Engineer: The target is the putative ribosomal N-acetyltransferase YdaF from Pseudomonadota.

Target sequence: MTDTFPLVHAHRVVLRQLTHADAPRLLTIHSDPEVMRWFGADPIRQPEEAITLIDMFNARWSDPVPGVRWAIQRRSDGVLLGTCGLGRWNRSWHSAVTGYELARDAWGHGYMAEALGAALGWGWARMALNRVEAQIHPDNAASIRLVEKLGFVREGLLRQAGHWNGQYQDLLQYALLKADFARADLQRSDVR

Starting minibinder: MDSRERQRLAFKYFRRWMAYRELRRRGGSLSPAEAARERHAAFMYLFPWFGYSPAEIEELLRR

The two are predicted to dock like this:
């Protein structure tokens, strides 16, 4: 069962449980309109909202909501860079939906590829997943490149499937199968 | 409904749901009225925010 929050190690980051000590930094991240532009929720504005968001993310592990959402912490200085997770966990169909965001000052360094790759590796084994989905705004070129690098396949356009920042948003449906990740990971290992 | 108002309601009902869960942990059980309010808060959070079905929500509440 779920007795200890999963700690997942990657090269430059560690994936750990969010705590209320993260609230000031999380508020900075989740109040930034550029970060939230593609996230699928409206920016938060108050410290109390950051506390609530942390508790909402942690409820995905500590019951009652199945799933997991990690803080992404940089090893070199301990700074919270963002979060990533595997939610909407369908235990019968062995599927989940990934979501993530990264602080603006952390963009451009490959942190999310590293973090999400580690999270997916954990998810295949520990959540027994077969399929992970991502819904990505068509103009979010960075996220498209990220998921395609990790082996996600574009499955179609979901017209006006999201609603945030006062607007309906088209979303691209991407998905990754466990076998696709294993093949992509083998290729990455071979060319390193 | 405005996306910002939908988010505020999700935060509100999440907090209410967690409050009843804490009450249950401390006291061991809820009255029938309290259990009904917990169930309602769970539905108001999980269904619109995550799209969980009523059956899935009832299964989660049994835990």
């Amino acid at each position: 069962m779920t007795d200890t929050f999963p700690l997942v190690h990657a090269h430059r980051v560690v994936l750990r449980q969010l705590t209320h000590a993260d609230a000031p930094r999380l508020l900075t991240i989740h109040s930034d309109p550029e970060v939230m532009r593609w996230f699928g929720a409206d920016p938060i504005r108050q410290p109390e909202e950051a506390i609530t968001l942390i508790d909402m993310f942690n409820a995905r592990w500590s019951d009652p909501v199945p799933g997991v959402r990690w803080a992404i912490q940089r090893r070199s200085d301990g700074v919270l860079l963002g979060t990533c997770g595997l939610g909407r966990w369908n235990r019968s169909w062995h599927s989940a939906v990934t979501g993530y965001e990264l602080a603006r000052d952390a963009w451009g360094h490959g942190y999310m590829a590293e973090a999400l790759g580690a999270a997916l590796g954990w998810g295949w084994a520990r959540m027994a997943l077969n399929r992970v989905e991502a819904q990505i705004h068509p103009d979010n070129a960075a996220s498209i490149r990220l998921v395609e690098k990790l082996g996600f396949v574009r499955e179609g356009l979901l017209r006006q499937a999201g609603h945030w920042n006062g607007q309906y948003q088209d979303l691209l449906q991407y998905a990754l199968l466990k076998a696709d990740f294993a093949r992509a990971d083998l290729q990455r290992s071979d060319v390193r | 409904m405005d996306s910002r108002e939908r988010q505020r309601l999700a935060f509100k009902y999440f907090r209410r749901w967690m409050a009843y869960r804490e009450l249950r942990r401390r006291g061991g059980s809820l009255s029938p009225a309290e259990a009904a309010r917990e169930r309602h808060a769970a539905f108001m959070y999980l269904f619109p925010w995550f799209g969980y079905s009523p059956a899935e929500i009832e299964e989660l509440l049994r835990r």

All structures and binding effects here are inferred by computation, not measured.

What does L60W do in the binder's third helix?

Analyst: Predicted binding is about the same. Leu60 rests against the target's Pro66, and the larger tryptophan also reaches Pro64, but the binder's Arg21 loses its contact with that proline. The changes may cancel. The starting design remains the reference, the best design so far.

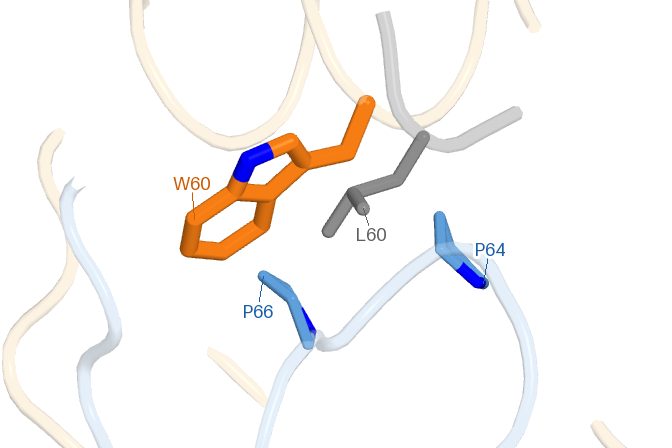
L60W beside target Pro64 and Pro66, with the old side chain gray, the new one orange and target residues blue. Each close-up shows one of several predicted models, with close polar atoms joined by dashes; the text counts only contacts that most of the models share.

Engineer: What about R39Y in helix 2?

Analyst: It is expected to help. Neither side chain contacts the target steadily, so any benefit is presumably indirect. Binder Phe11 gains contact with target Leu53, and binder Phe50 with target Met56, while binder Trp17 leaves target Pro64 and Val65. This design becomes the reference.

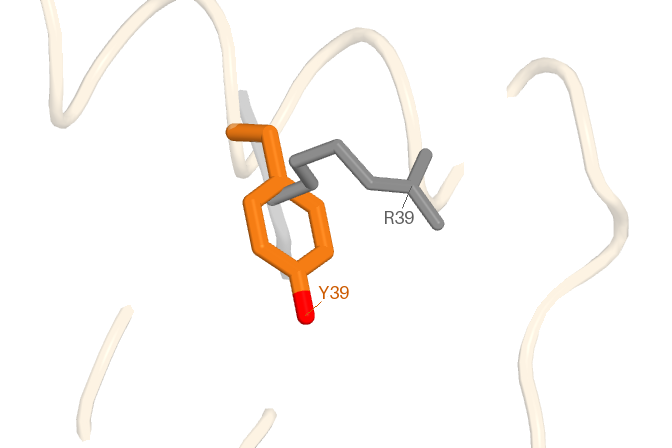
R39Y, with no target residue close enough to draw.

Engineer: And W49L, in the same helix?

Analyst: That design is predicted to bind far worse. Trp49 lies against the target's Leu53 and Met56, whereas leucine only grazes target Arg60. It is probably too small to cover that hydrophobic patch. Trp49 stays.

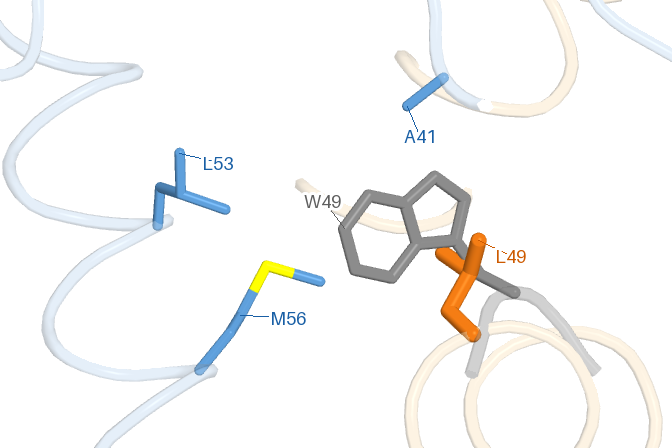
W49L with target Ala41, Leu53 and Met56.

Engineer: How does F47Y fare, adding a hydroxyl nearby?

Analyst: It is expected to hurt. Phe47 has no steady target contact, and tyrosine merely brushes target Arg88. Backbone hydrogen bonds appear elsewhere, while binder Phe11 loses target Leu53. These mixed changes do not clearly explain the result, and the edit is dropped.

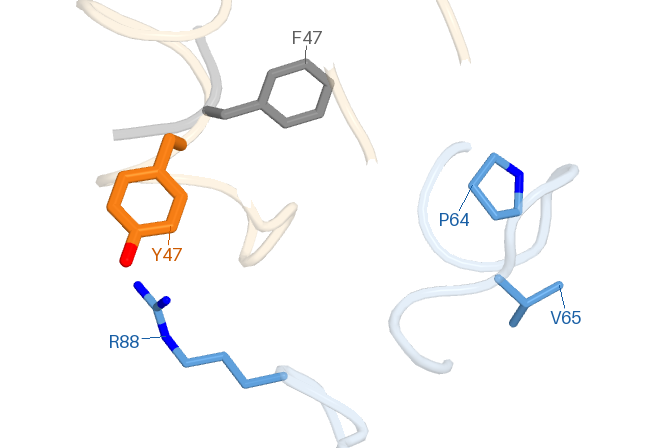
F47Y with target Pro64, Val65 and Arg88.

Engineer: What happens with Q7H in helix 1?

Analyst: By the model, it is much less likely to bind. Gln7 sits against target Asp42 and hydrogen-bonds to its backbone. A rigid histidine ring may not reproduce that bond, though the design cannot be placed reliably enough to tell. Gln7 is kept.

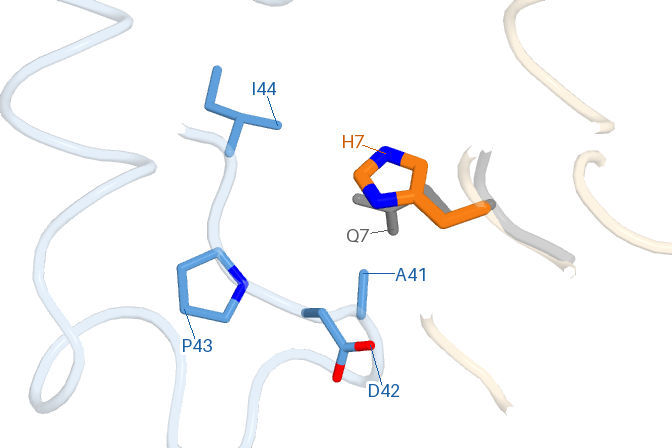
Q7H beside target Ala41, Asp42, Pro43 and Ile44.

Engineer: And R4K, near the start of that helix?

Analyst: Predicted binding hardly changes. Arg4 contacts the target's Asp42 and Arg45 and hydrogen-bonds to the backbone of its Pro43. Lysine keeps only the Asp42 contact, but easing repulsion from Arg45 may offset the loss. The reference stands.

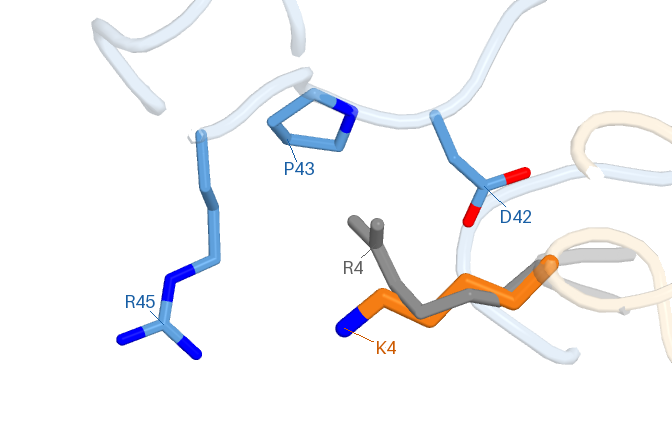
R4K with target Asp42, Pro43 and Arg45.

Engineer: What about R4E with R21L, both in helix 1?

Analyst: Together they are predicted to destabilize the complex greatly, and no dependable pose emerges. Glutamate might be repelled by target Asp42, which Arg4 touches. Binder Arg21 has no steady contact in the reference, but neither edit is isolated, so the cause stays open. Both are dropped.

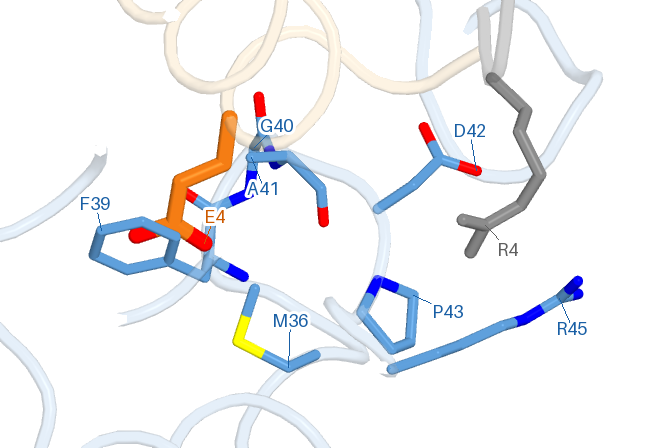
R4E, with the variant laid onto the earlier pose near target Asp42, Pro43 and Arg45.

Engineer: How about F50Y in helix 2 with E56Q in helix 3?

Analyst: This design is predicted to bind better. Tyr50 keeps phenylalanine's contact with target Met56, hydrogen-bonds to that residue's backbone, and reaches target Arg60 and Val65. Binder Glu56 forms a salt bridge with target Arg88, which neutral glutamine only skims. Tyrosine's polar tip may outweigh that loss, but the credit belongs to the pair. Both join R39Y in the reference.

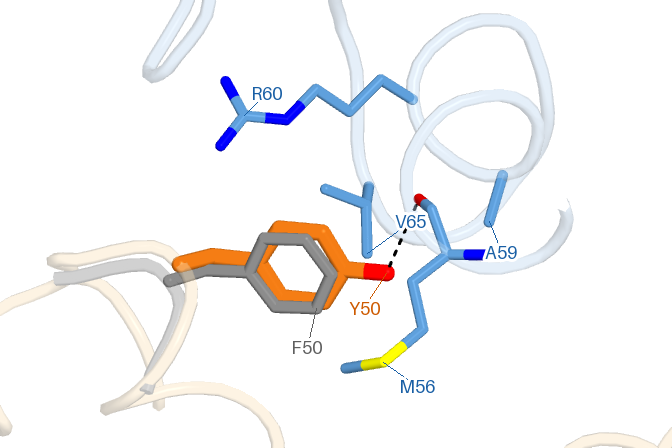
F50Y among target Met56, Ala59, Arg60 and Val65.

Engineer: What does F14I do in helix 1?

Analyst: It is expected to hurt badly. Phe14 lies across Asp55, Met56 and Ala59 on a target helix. Short, branched isoleucine probably cannot replace that flat ring, although the design's placement is uncertain. The reference is unchanged.

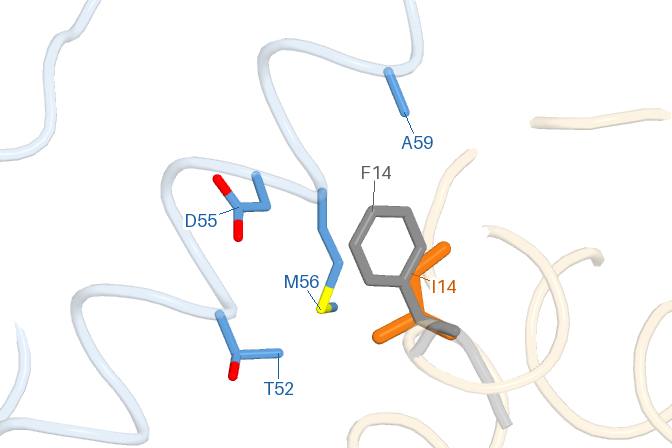
F14I with target Thr52, Asp55, Met56 and Ala59.

Engineer: And F14M?

Analyst: It is predicted to bind worse. Methionine retains target Asp55 and Met56 but trades Ala59 for Thr52. Binder Arg15 also loses its packing against target Thr52 and its salt bridge to Asp55. A flexible hydrophobic chain seems only a partial substitute for the ring, so Phe14 stays.

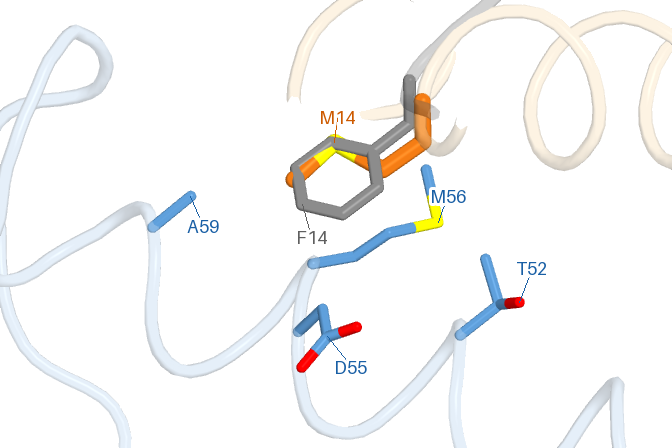
F14M with target Thr52, Asp55, Met56 and Ala59.

Engineer: What comes of pairing Q7F and R21E in helix 1?

Analyst: Binding becomes far less likely, by the model, with no trustworthy pose. Phenylalanine cannot make Gln7's hydrogen bond to the backbone of target Asp42. In the current reference, Arg21 forms a salt bridge with target Asp63, which glutamate could repel. Either or both may be responsible, and neither is kept.

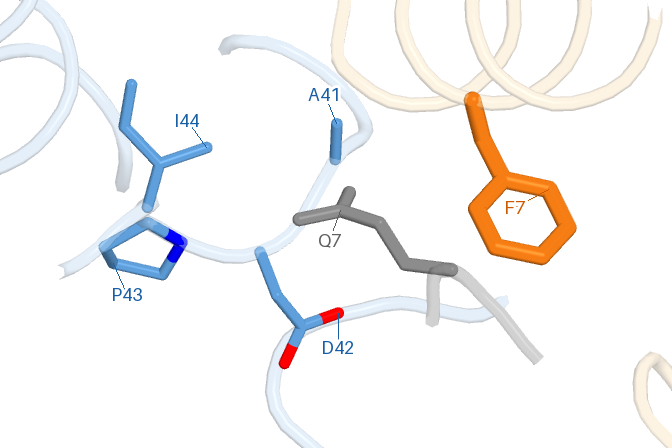
Q7F, with the variant laid onto the earlier pose beside target Ala41, Asp42, Pro43 and Ile44.

Engineer: What about a larger ring in that helix, F11W?

Analyst: It is predicted to destabilize the complex severely. Both rings touch the target's Ile44, Glu49, Thr52, Leu53 and Met56, and the only loss is between binder Arg4 and target Arg45. The contacts do not explain so large an effect, though tryptophan may fit the site awkwardly. Phe11 remains.

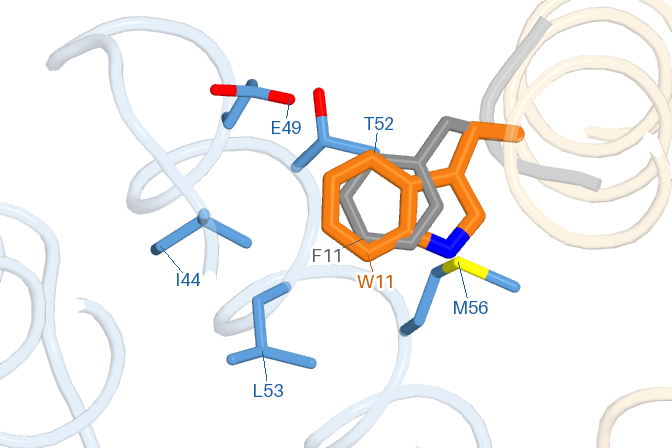
F11W among target Ile44, Glu49, Thr52, Leu53 and Met56.

Engineer: How does L46I fare in helix 2?

Analyst: It is expected to make little difference. Leu46 only grazes target Met56, and isoleucine has no steady contact. Gains and losses elsewhere appear to balance: a backbone hydrogen bond to target Arg88, for example, passes from binder Gly51 to Pro48. The reference keeps leucine.

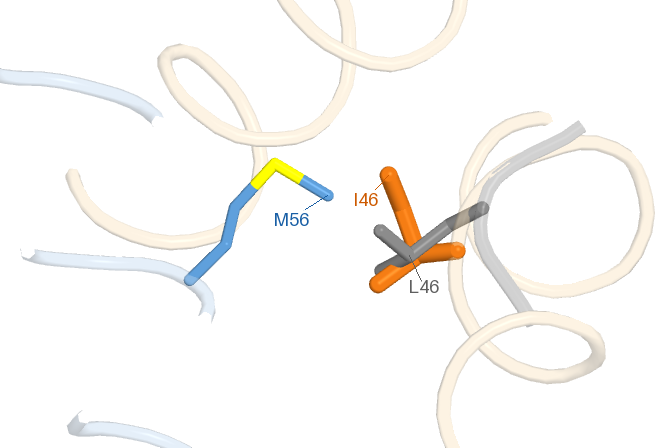
L46I near target Met56.

Engineer: And F14K, back in helix 1?

Analyst: That design is predicted to bind far worse, and its position on the target is unresolved. Lysine could in principle pair with target Asp55, but it probably sacrifices the ring's cover of nonpolar Met56 and Ala59 on the target. Phe14 is retained.

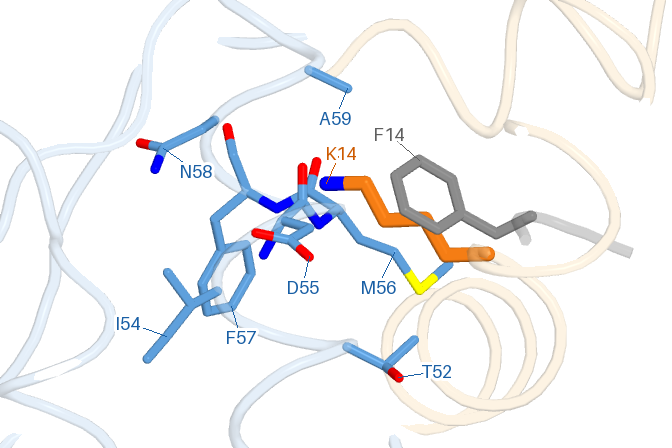
F14K, with the variant laid onto the earlier pose near target Thr52, Asp55, Met56 and Ala59.

Engineer: What does W49A do in helix 2?

Analyst: It is expected to hurt greatly. Alanine loses tryptophan's contacts with target Leu53 and Met56. Binder Tyr50 also loses its hydrogen bond to target Met56, and binder Tyr52 leaves target Arg88. As with leucine, the patch seems to need a larger side chain, so Trp49 stays.

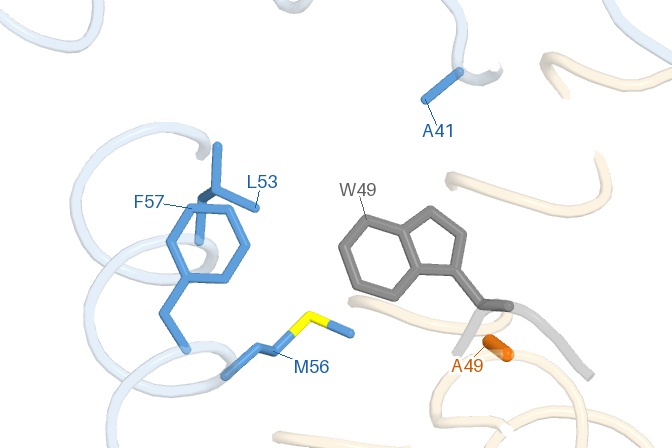
W49A with target Ala41, Leu53, Met56 and Phe57.

Engineer: And P48Y, next to it?

Analyst: It is predicted to stabilize the complex. Neither residue contacts the target steadily. Binder Tyr45 gains target Met56, binder Leu60 gains target Pro64, and the backbone of binder Tyr50 hydrogen-bonds to target Arg88. However, Tyr50 loses its contacts with Met56, and binder Arg15 loses its salt bridge to target Asp55. Replacing proline may let the helix settle differently, but the contacts give no clear explanation. The edit is kept.

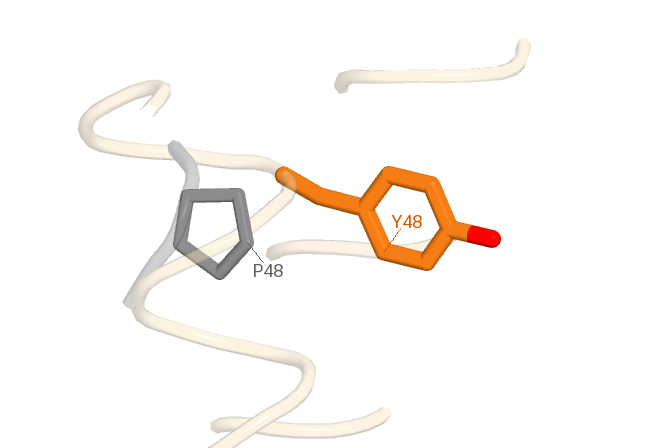
P48Y, with the old binder laid onto the new pose and no target residue close enough to draw.

Engineer: Which design is best overall?

Analyst: The one carrying R39Y, P48Y, F50Y and E56Q. It is predicted to bind far better than the start, with a confidently modelled interface.

Its sequence: MDSRERQRLAFKYFRRWMAYRELRRRGGSLSPAEAAREYHAAFMYLFYWYGYSPAQIEELLRR

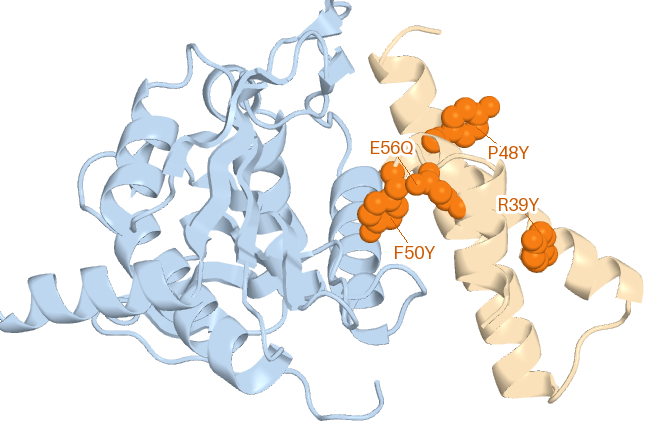
The final complex, with the target pale blue, the binder pale orange and side chains that differ from the start as orange spheres.

Engineer: What does this target want from a binder?

Analyst: The predictions favor an aromatic core against the target helix bearing Leu53, Met56 and Ala59: phenylalanine at binder positions 11 and 14, and tryptophan at 49. They disfavor enlarging Phe11 to tryptophan, shrinking Trp49, or replacing Phe14 with isoleucine, lysine or, less severely, methionine.

Beside that core, they favor binder Gln7 bonding to the backbone of target Asp42. Binder Ser3 and Arg6 add hydrogen bonds around target His163 and Asn165, though no edit tests them. Binder position 4 accepts arginine or lysine, and positions 46 and 60 tolerate the hydrophobic swaps tried. Q7H, F47Y and the pairs containing R4E or R21E are best avoided.

The predicted gains come from leaving the core intact and editing around it: Tyr50 together with Gln56 on the binder, and tyrosines at 39 and 48, which seem to act without steadily touching the target.